The target was an anti-anti-sigma factor from Actinosynnema, with the sequence: MRHHGRTPVVHVAGEVDLVSAPVLRGALDLALEHRPPVLVLDLREVRLLAVAGLAALTGACLRAGELTRLRVVATHHAVLRPLRVTALDRLVEVRPCLGEALAPF

The starting binder was a nanobody, numbered sequentially along its chain: QVQLVESGGRLVQTGGSLRLSCAASGDTSNIDAMGWFRQAPGKEREFVAAINLINGRTYYADSVAGRFTISRDNAKNTVALQMNSLKPEDTAIYYCAARKRYRGRPNELYWGQGTQVTVSS

In silico complex, binder last:
Amino acid sequence: MRHHGRTPVVHVAGEVDLVSAPVLRGALDLALEHRPPVLVLDLREVRLLAVAGLAALTGACLRAGELTRLRVVATHHAVLRPLRVTALDRLVEVRPCLGEALAPF
Amino acid sequence: QVQLVESGGRLVQTGGSLRLSCAASGDTSNIDAMGWFRQAPGKEREFVAAINLINGRTYYADSVAGRFTISRDNAKNTVALQMNSLKPEDTAIYYCAARKRYRGRPNELYWGQGTQVTVSS
């Protein structure tokens, strides 16, 4: 987990599946602990976002509530399509690059 | 839906100045911020400047701080970007953006079609 000013960024790569999703969940829980206004999840290097990964994201959305806005950086259909079909893209702010995700906008 | 219309992009010389304008129309309820992004050929779109329409605070990318000024225009939901001391590196398509803020769900971003700014040496 890295911070850009007051905005934590969780970088994820590879496959997010039943085996790796608990690591993602832990990182998201840690990043949300201090209730930042925005949390950025950089998924540009994710090649597979399986059901367990989507569940981890859903849990993070519930924990974030109204206190933290989740932003997801993604460009690959392997991430964008699962987010769309599960409607998680209506719960997080999807951005095409890290620069837009970190903008004060 | 929100429609954003940019104007003012043109060719200028290095060291010159240019003023861009953007007006929001349509369903403008809940718009709480407006701003500018830009995209040069072969690069990702990057943040330039924003203004919070509720409290008037302004924000600038480091690359334009001190040279560009964002302000509210006279008309409701209209913003302007004054660009001074222009450099060839400022050449890009400039996009107006508007943010609708919601409680309990993600904010929405709306984009204009862009206006070309070209700075020649």

All structures and binding outcomes described here were computed rather than measured.

Round 1 made the substitutions A98W/R99G in the binder's CDR3. The predicted hold on the target was far looser, and the starting design remained the baseline. Binder Arg99 had rested against Phe105, the target's last residue, which binder Ala98 only grazed. The variant could not be placed reliably. Losing the long arginine side chain or adding a bulky tryptophan could each have been responsible.

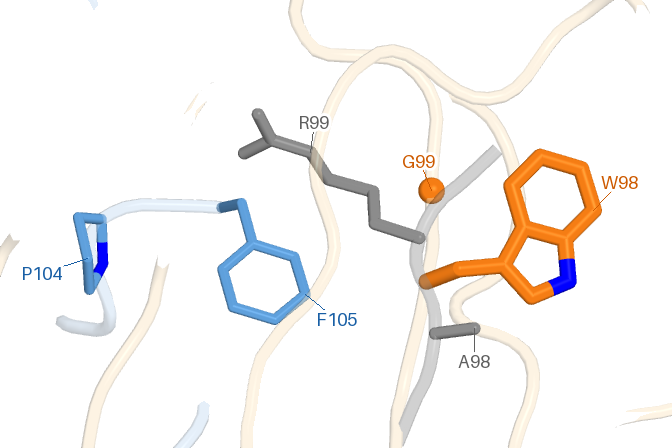
A98W/R99G beside target Pro104 and Phe105, with old side chains in gray, new ones in orange and target residues in blue. Dashes in these pictures mark polar contacts in a single prediction; a bond that most other predictions lack is treated as absent in the text.

Carrying P106S in round 2, the binder was predicted to bind far worse than the baseline. Its Pro106, in CDR3, had nestled against target Arg90, Leu91 and Val92, whereas the serine variant had no dependable binding geometry. Proline offers both a nonpolar ring and a constrained backbone, and a small, polar serine probably replaced neither.

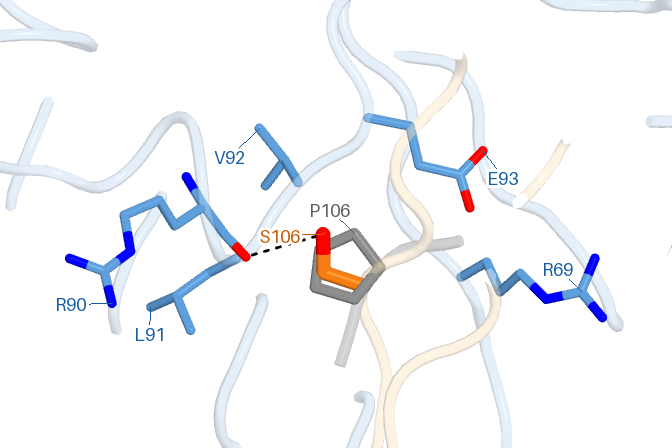
P106S with target Arg69 and the stretch from Arg90 to Glu93.

In round 3, the computed outcome of P106K/N107I for engagement of the target was a large loss. Besides the proline, this removed binder Asn107, which had lain against target Arg69, hydrogen-bonded to it and formed a backbone hydrogen bond with target Glu93. No convincing complex emerged. Lysine may have been repelled by the nearby target arginines, and an isoleucine side chain cannot form hydrogen bonds, but losing the proline might have sufficed.

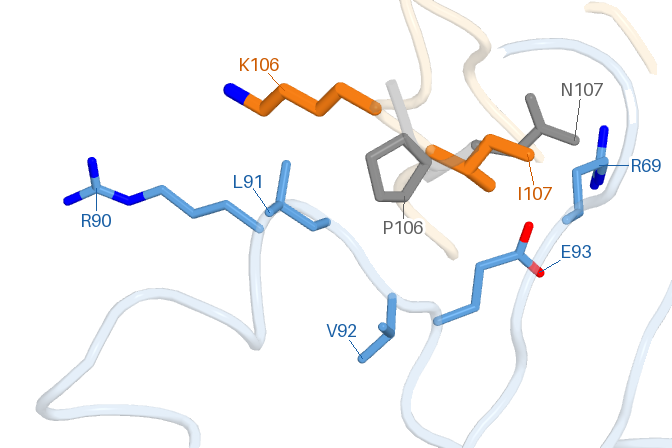
P106K/N107I with target Arg69 and residues Arg90 to Glu93.

Round 4 introduced G35R/N107D. The modelled hold was neither tighter nor looser, so the pair was not kept. In CDR1, Gly35 had scarcely reached target Phe105, whereas Arg35 lay against it and hydrogen-bonded to the backbone of target Pro104 and Phe105. Binder Asp107 formed a salt bridge with target Arg69 but brought its negative charge close to target Glu93. Packing elsewhere was both gained and lost, so these effects may have cancelled.

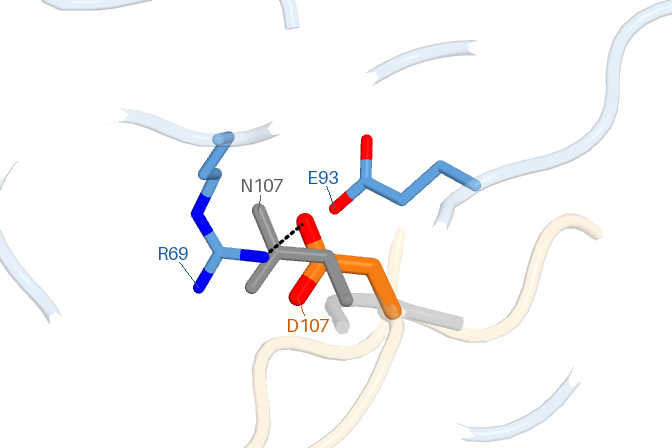
N107D with target Arg69 and Glu93.

With M34R/R99I in round 5, the binder was expected to bind much worse than the baseline. Met34 in CDR1 had made only marginal contact with target Phe105, and the variant's position on the target was uncertain. Branched isoleucine may have been unable to lie along Phe105 as binder Arg99 had. Alternatively, since position 34 usually faces a nanobody's core, a charge there may have disturbed the fold.

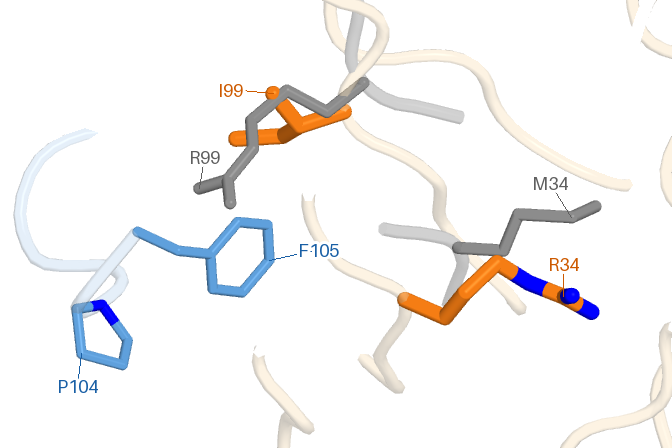
M34R/R99I near target Pro104 and Phe105.

The predicted outcome of G35N/A50S in round 6 was a large loss of engagement. Ala50 in CDR2 had packed against target Phe105, with binder Gly35 at the fringe of that contact. Both replacements put polar groups near a hydrophobic ring, a plausible cost, although no trustworthy structure was available to show it.

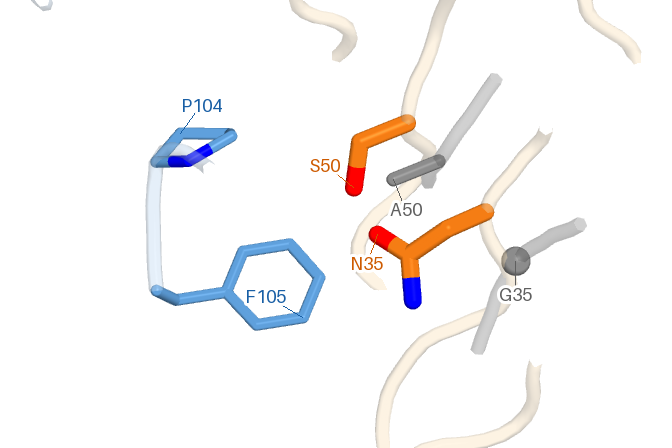
G35N/A50S near target Pro104 and Phe105.

Round 7 brought Y59K/R101L. The computed hold was about the same, and the baseline stood. Lys59 in CDR2 leaned on target Pro104 as tyrosine had, suggesting that this contact did not require an aromatic ring. Leu101 in CDR3 removed a positive charge from beside target Arg69 but hardly touched that residue. Any relief of repulsion was apparently small or offset by the other substitution.

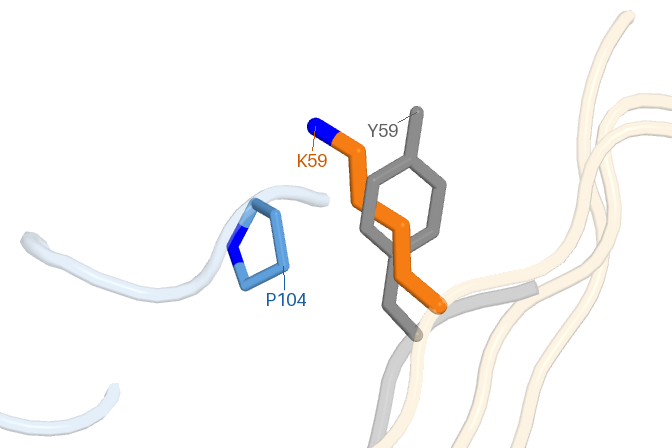
Y59K beside target Pro104.

Carrying A50L in round 8, the binder was predicted to bind better than the baseline, and it became the new baseline. Leu50 kept the contact with target Phe105 while offering more nonpolar surface. In addition, binder Phe47 now met target Phe105, binder Arg99 hydrogen-bonded to the backbone of target Pro104, and binder Trp111 reached target Glu100. This single substitution suggested that there had been room to enclose the target's terminal ring more snugly.

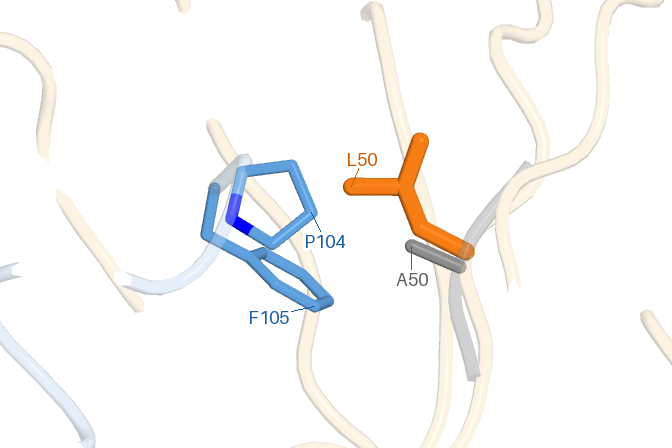
A50L beside target Pro104 and Phe105.

In round 9, the modelled outcome of A33L/R57K was a large loss of engagement. Neither Ala33 in CDR1 nor Arg57 in CDR2 had a consistent target contact in the baseline, and the variant found no reliable placement, so contacts did not explain the result. Ala33 had, however, touched target Phe105 in the starting design, which raised the possibility that a leucine there competed for space with binder Leu50.

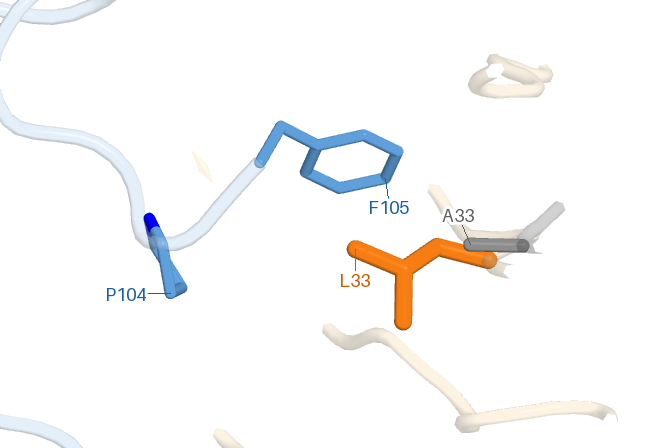
A33L near target Pro104 and Phe105.

Round 10 combined S29F/A33L, both in CDR1. The predicted hold was far looser, again without a well-defined complex. Binder Ser29, like Ala33, had made no lasting contact with the target. Two losses now shared Leu33 alongside Leu50, which fitted the idea of crowding, though neither round isolated it.

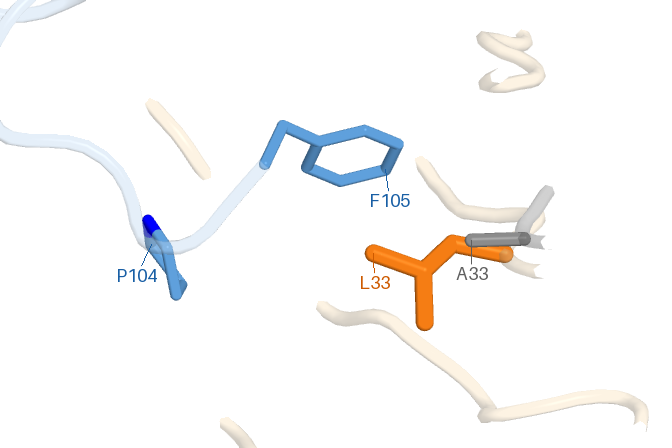
A33L with target Pro104 and Phe105.

Bearing P106Q in round 11, the binder was computed to bind far worse than the baseline. Its Pro106 had been touching target Arg90, Leu91, Val92 and Glu93, and no credible arrangement was found with glutamine. A longer polar side chain thus did not rescue the position, pointing to a need for proline's particular shape or rigidity.

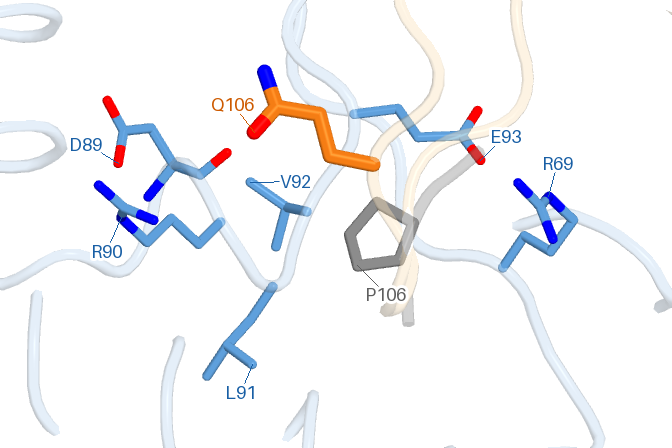
P106Q with target Arg69 and the stretch from Asp89 to Glu93.

The predicted outcome of I31V/R101Y in round 12 was an improvement in engagement, and both substitutions entered the baseline. Binder Arg101 had held a positive charge near target Arg69, whereas Tyr101 packed against that residue. An aromatic ring can lie favorably along an arginine, which might explain why this pair gained where the pair containing Leu101 had not. Position 31 in CDR1 had no persistent target contact before or after, so tyrosine was the likelier contributor, but it was not tested alone.

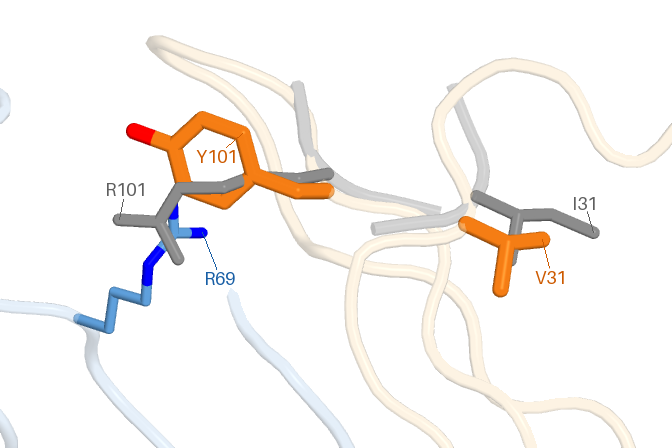
I31V/R101Y with target Arg69.

Round 13 made the substitutions G35D/Y59E. The modelled hold was much looser, and the binding geometry was uncertain. Binder Gly35 had only brushed target Phe105, as binder Tyr59 had target His4 and Pro104, so little direct contact stood to be lost. Since arginine at 35 and lysine at 59 had been tolerated in earlier pairs, negative charge near the target's carboxyl terminus was a more plausible cause than size.

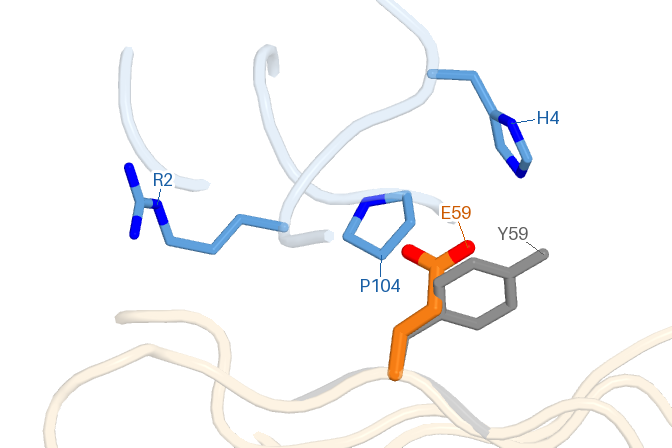
Y59E, overlaid on the baseline's pose, with target Arg2, His4 and Pro104.

With A33L/L50A in round 14, the binder was expected to bind better than the baseline, and the pair was carried forward. Binder Leu33 gained a contact with target Phe105, and the restored Ala50 still touched that ring. The gain came even though binder Arg99 now lay near the like charge of target Arg71. In effect, the leucine had moved from CDR2 to CDR1. Read with rounds 9 and 10, this suggested that the space around Phe105 accommodated one leucine at these two positions, but not two.

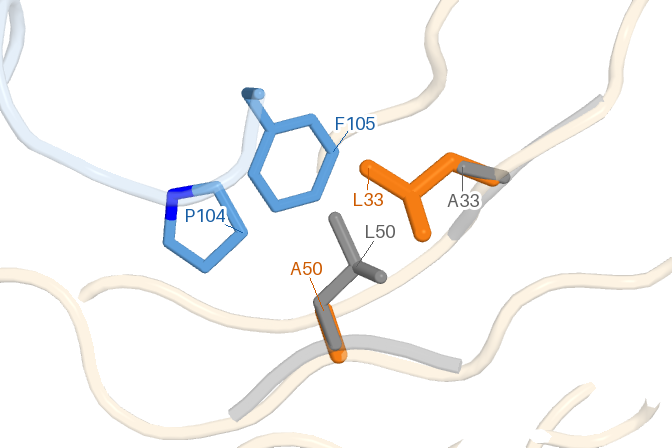
A33L/L50A beside target Pro104 and Phe105.

In round 15, the computed outcome of L109F in CDR3 was a large loss of engagement. Leu109 had sat against target Arg95 and Phe105. Phenylalanine kept both contacts and added target Glu93, and binder Arg103 gained packing against target Glu66, but binder Arg99 lost its hydrogen bond to the backbone of target Pro104. The larger, stiffer ring may have shifted the target's tail, so that touching more residues gave a poorer fit.

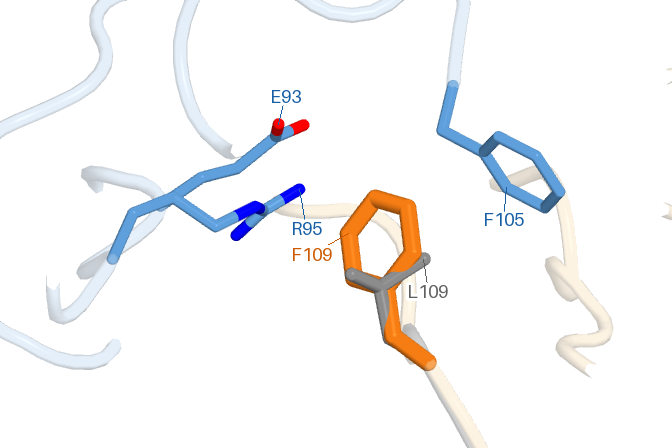
L109F with target Glu93, Arg95 and Phe105.

Round 16 introduced M34V. The predicted hold was neither tighter nor looser, and the baseline kept methionine. Both binder residues only skimmed target Phe105, consistent with a position that contributed little directly and could accept another hydrophobic side chain.

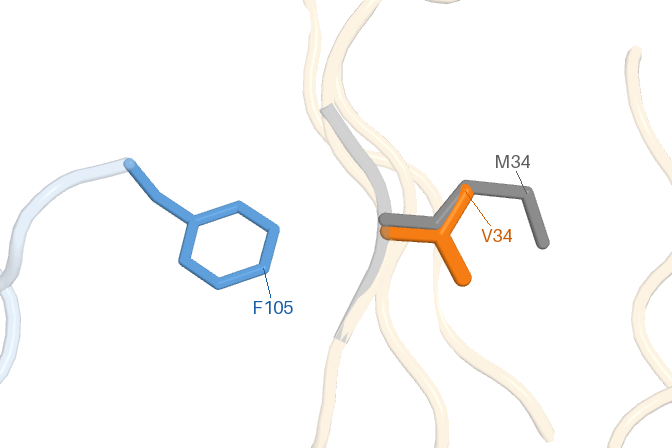
M34V near target Phe105.

Carrying R99V/Y101E in round 17, the binder was predicted to bind far worse than the baseline. Its Arg99 had both lain along target Phe105 and hydrogen-bonded to the backbone of target Pro104, while its Tyr101 by now made only slight contact with target Arg69. The variant could not be positioned with confidence. Glutamate might have attracted Arg69, but any such benefit was presumably outweighed, perhaps because valine lacked arginine's reach and hydrogen-bond donors.

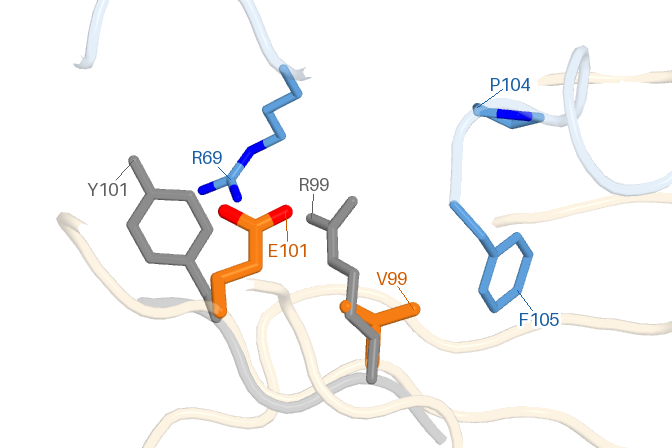
R99V/Y101E with target Arg69, Pro104 and Phe105.

The modelled outcome of A98D/Y101R in round 18 was a steep loss of engagement. Binder Arg101 once more placed a positive charge beside target Arg69, and binder Asp98, like alanine, scarcely met target Phe105. Renewed repulsion agreed with round 12, although a carboxylate at the base of CDR3 might also have unsettled the loop.

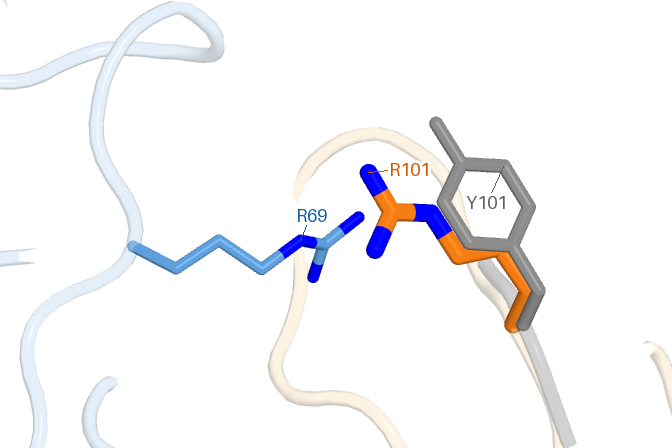
Y101R beside target Arg69.

Round 19 brought L33W/Y102L. The predicted hold was far looser, and the baseline was retained. Binder Trp33 reached target Pro104 as well as Phe105, but Leu102 in CDR3 lost the backbone hydrogen bond that tyrosine had made with target Arg69. Binder Arg105 lost its own backbone bond to Arg69, and binder Phe47 parted from target Phe105. Binder Arg99 gave up its bond to target Pro104 and came near the like charge of Arg69. A new salt bridge between binder Glu44 and target Arg44 evidently did not compensate. Either substitution could have displaced the loop.

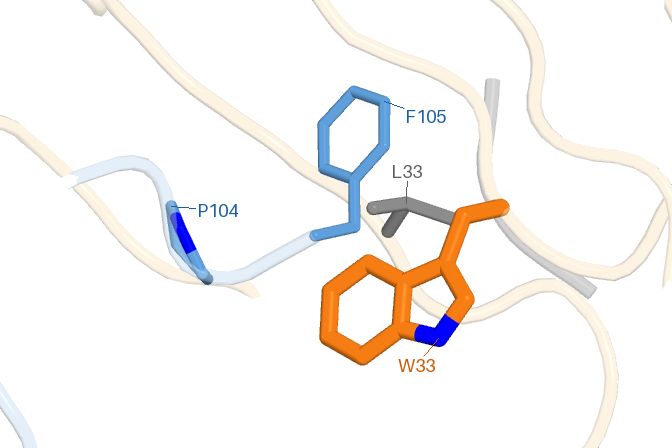
L33W beside target Pro104 and Phe105.

The best design overall came from round 14. It differed from the start by I31V/A33L/R101Y and was predicted to bind far better, with a confidently modelled interface. Its sequence was: QVQLVESGGRLVQTGGSLRLSCAASGDTSNVDLMGWFRQAPGKEREFVAAINLINGRTYYADSVAGRFTISRDNAKNTVALQMNSLKPEDTAIYYCAARKYYRGRPNELYWGQGTQVTVSS

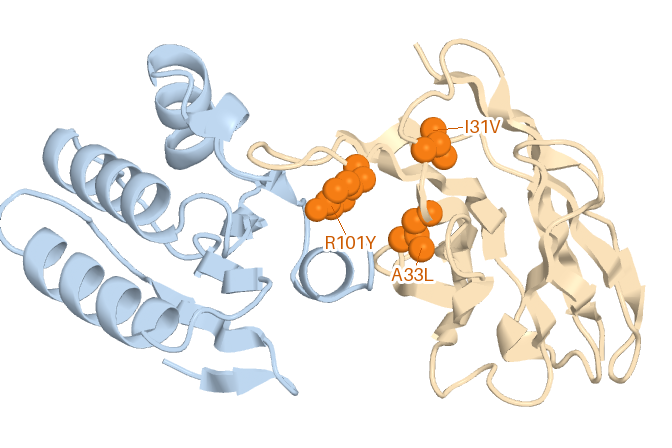
The whole final complex, with the target in pale blue, the binder in pale orange and the side chains of I31V/A33L/R101Y as orange spheres.

Above all, the predictions favored a close-fitting, largely nonpolar pocket for target Phe105, lined by binder Leu33, Phe37, Phe47, Ala50, Ala97, Arg99 and Leu109. Leucine at 33 with alanine at 50 was the best arrangement tried. Arginine at 99 supplied both length and a hydrogen bond to the backbone of target Pro104, and every variant lacking it fared badly, though each carried a second substitution.

Along CDR3, the predictions favored proline at 106 against target Arg90 to Val92, a polar side chain at 107, uncharged tyrosine over arginine at 101, and intact backbone hydrogen bonds from binder Tyr102 and Arg105 to target Arg69. Salt bridges from binder Arg45 to target Glu100 and from binder Arg103 to target Glu66 were also present, but neither position was varied. The predictions most clearly disfavored replacing Pro106 or enlarging Leu109 to phenylalanine. On the weaker evidence of paired substitutions, they also argued against leucines at both 33 and 50, arginine at 34, and acidic residues at 35, 59 or 98.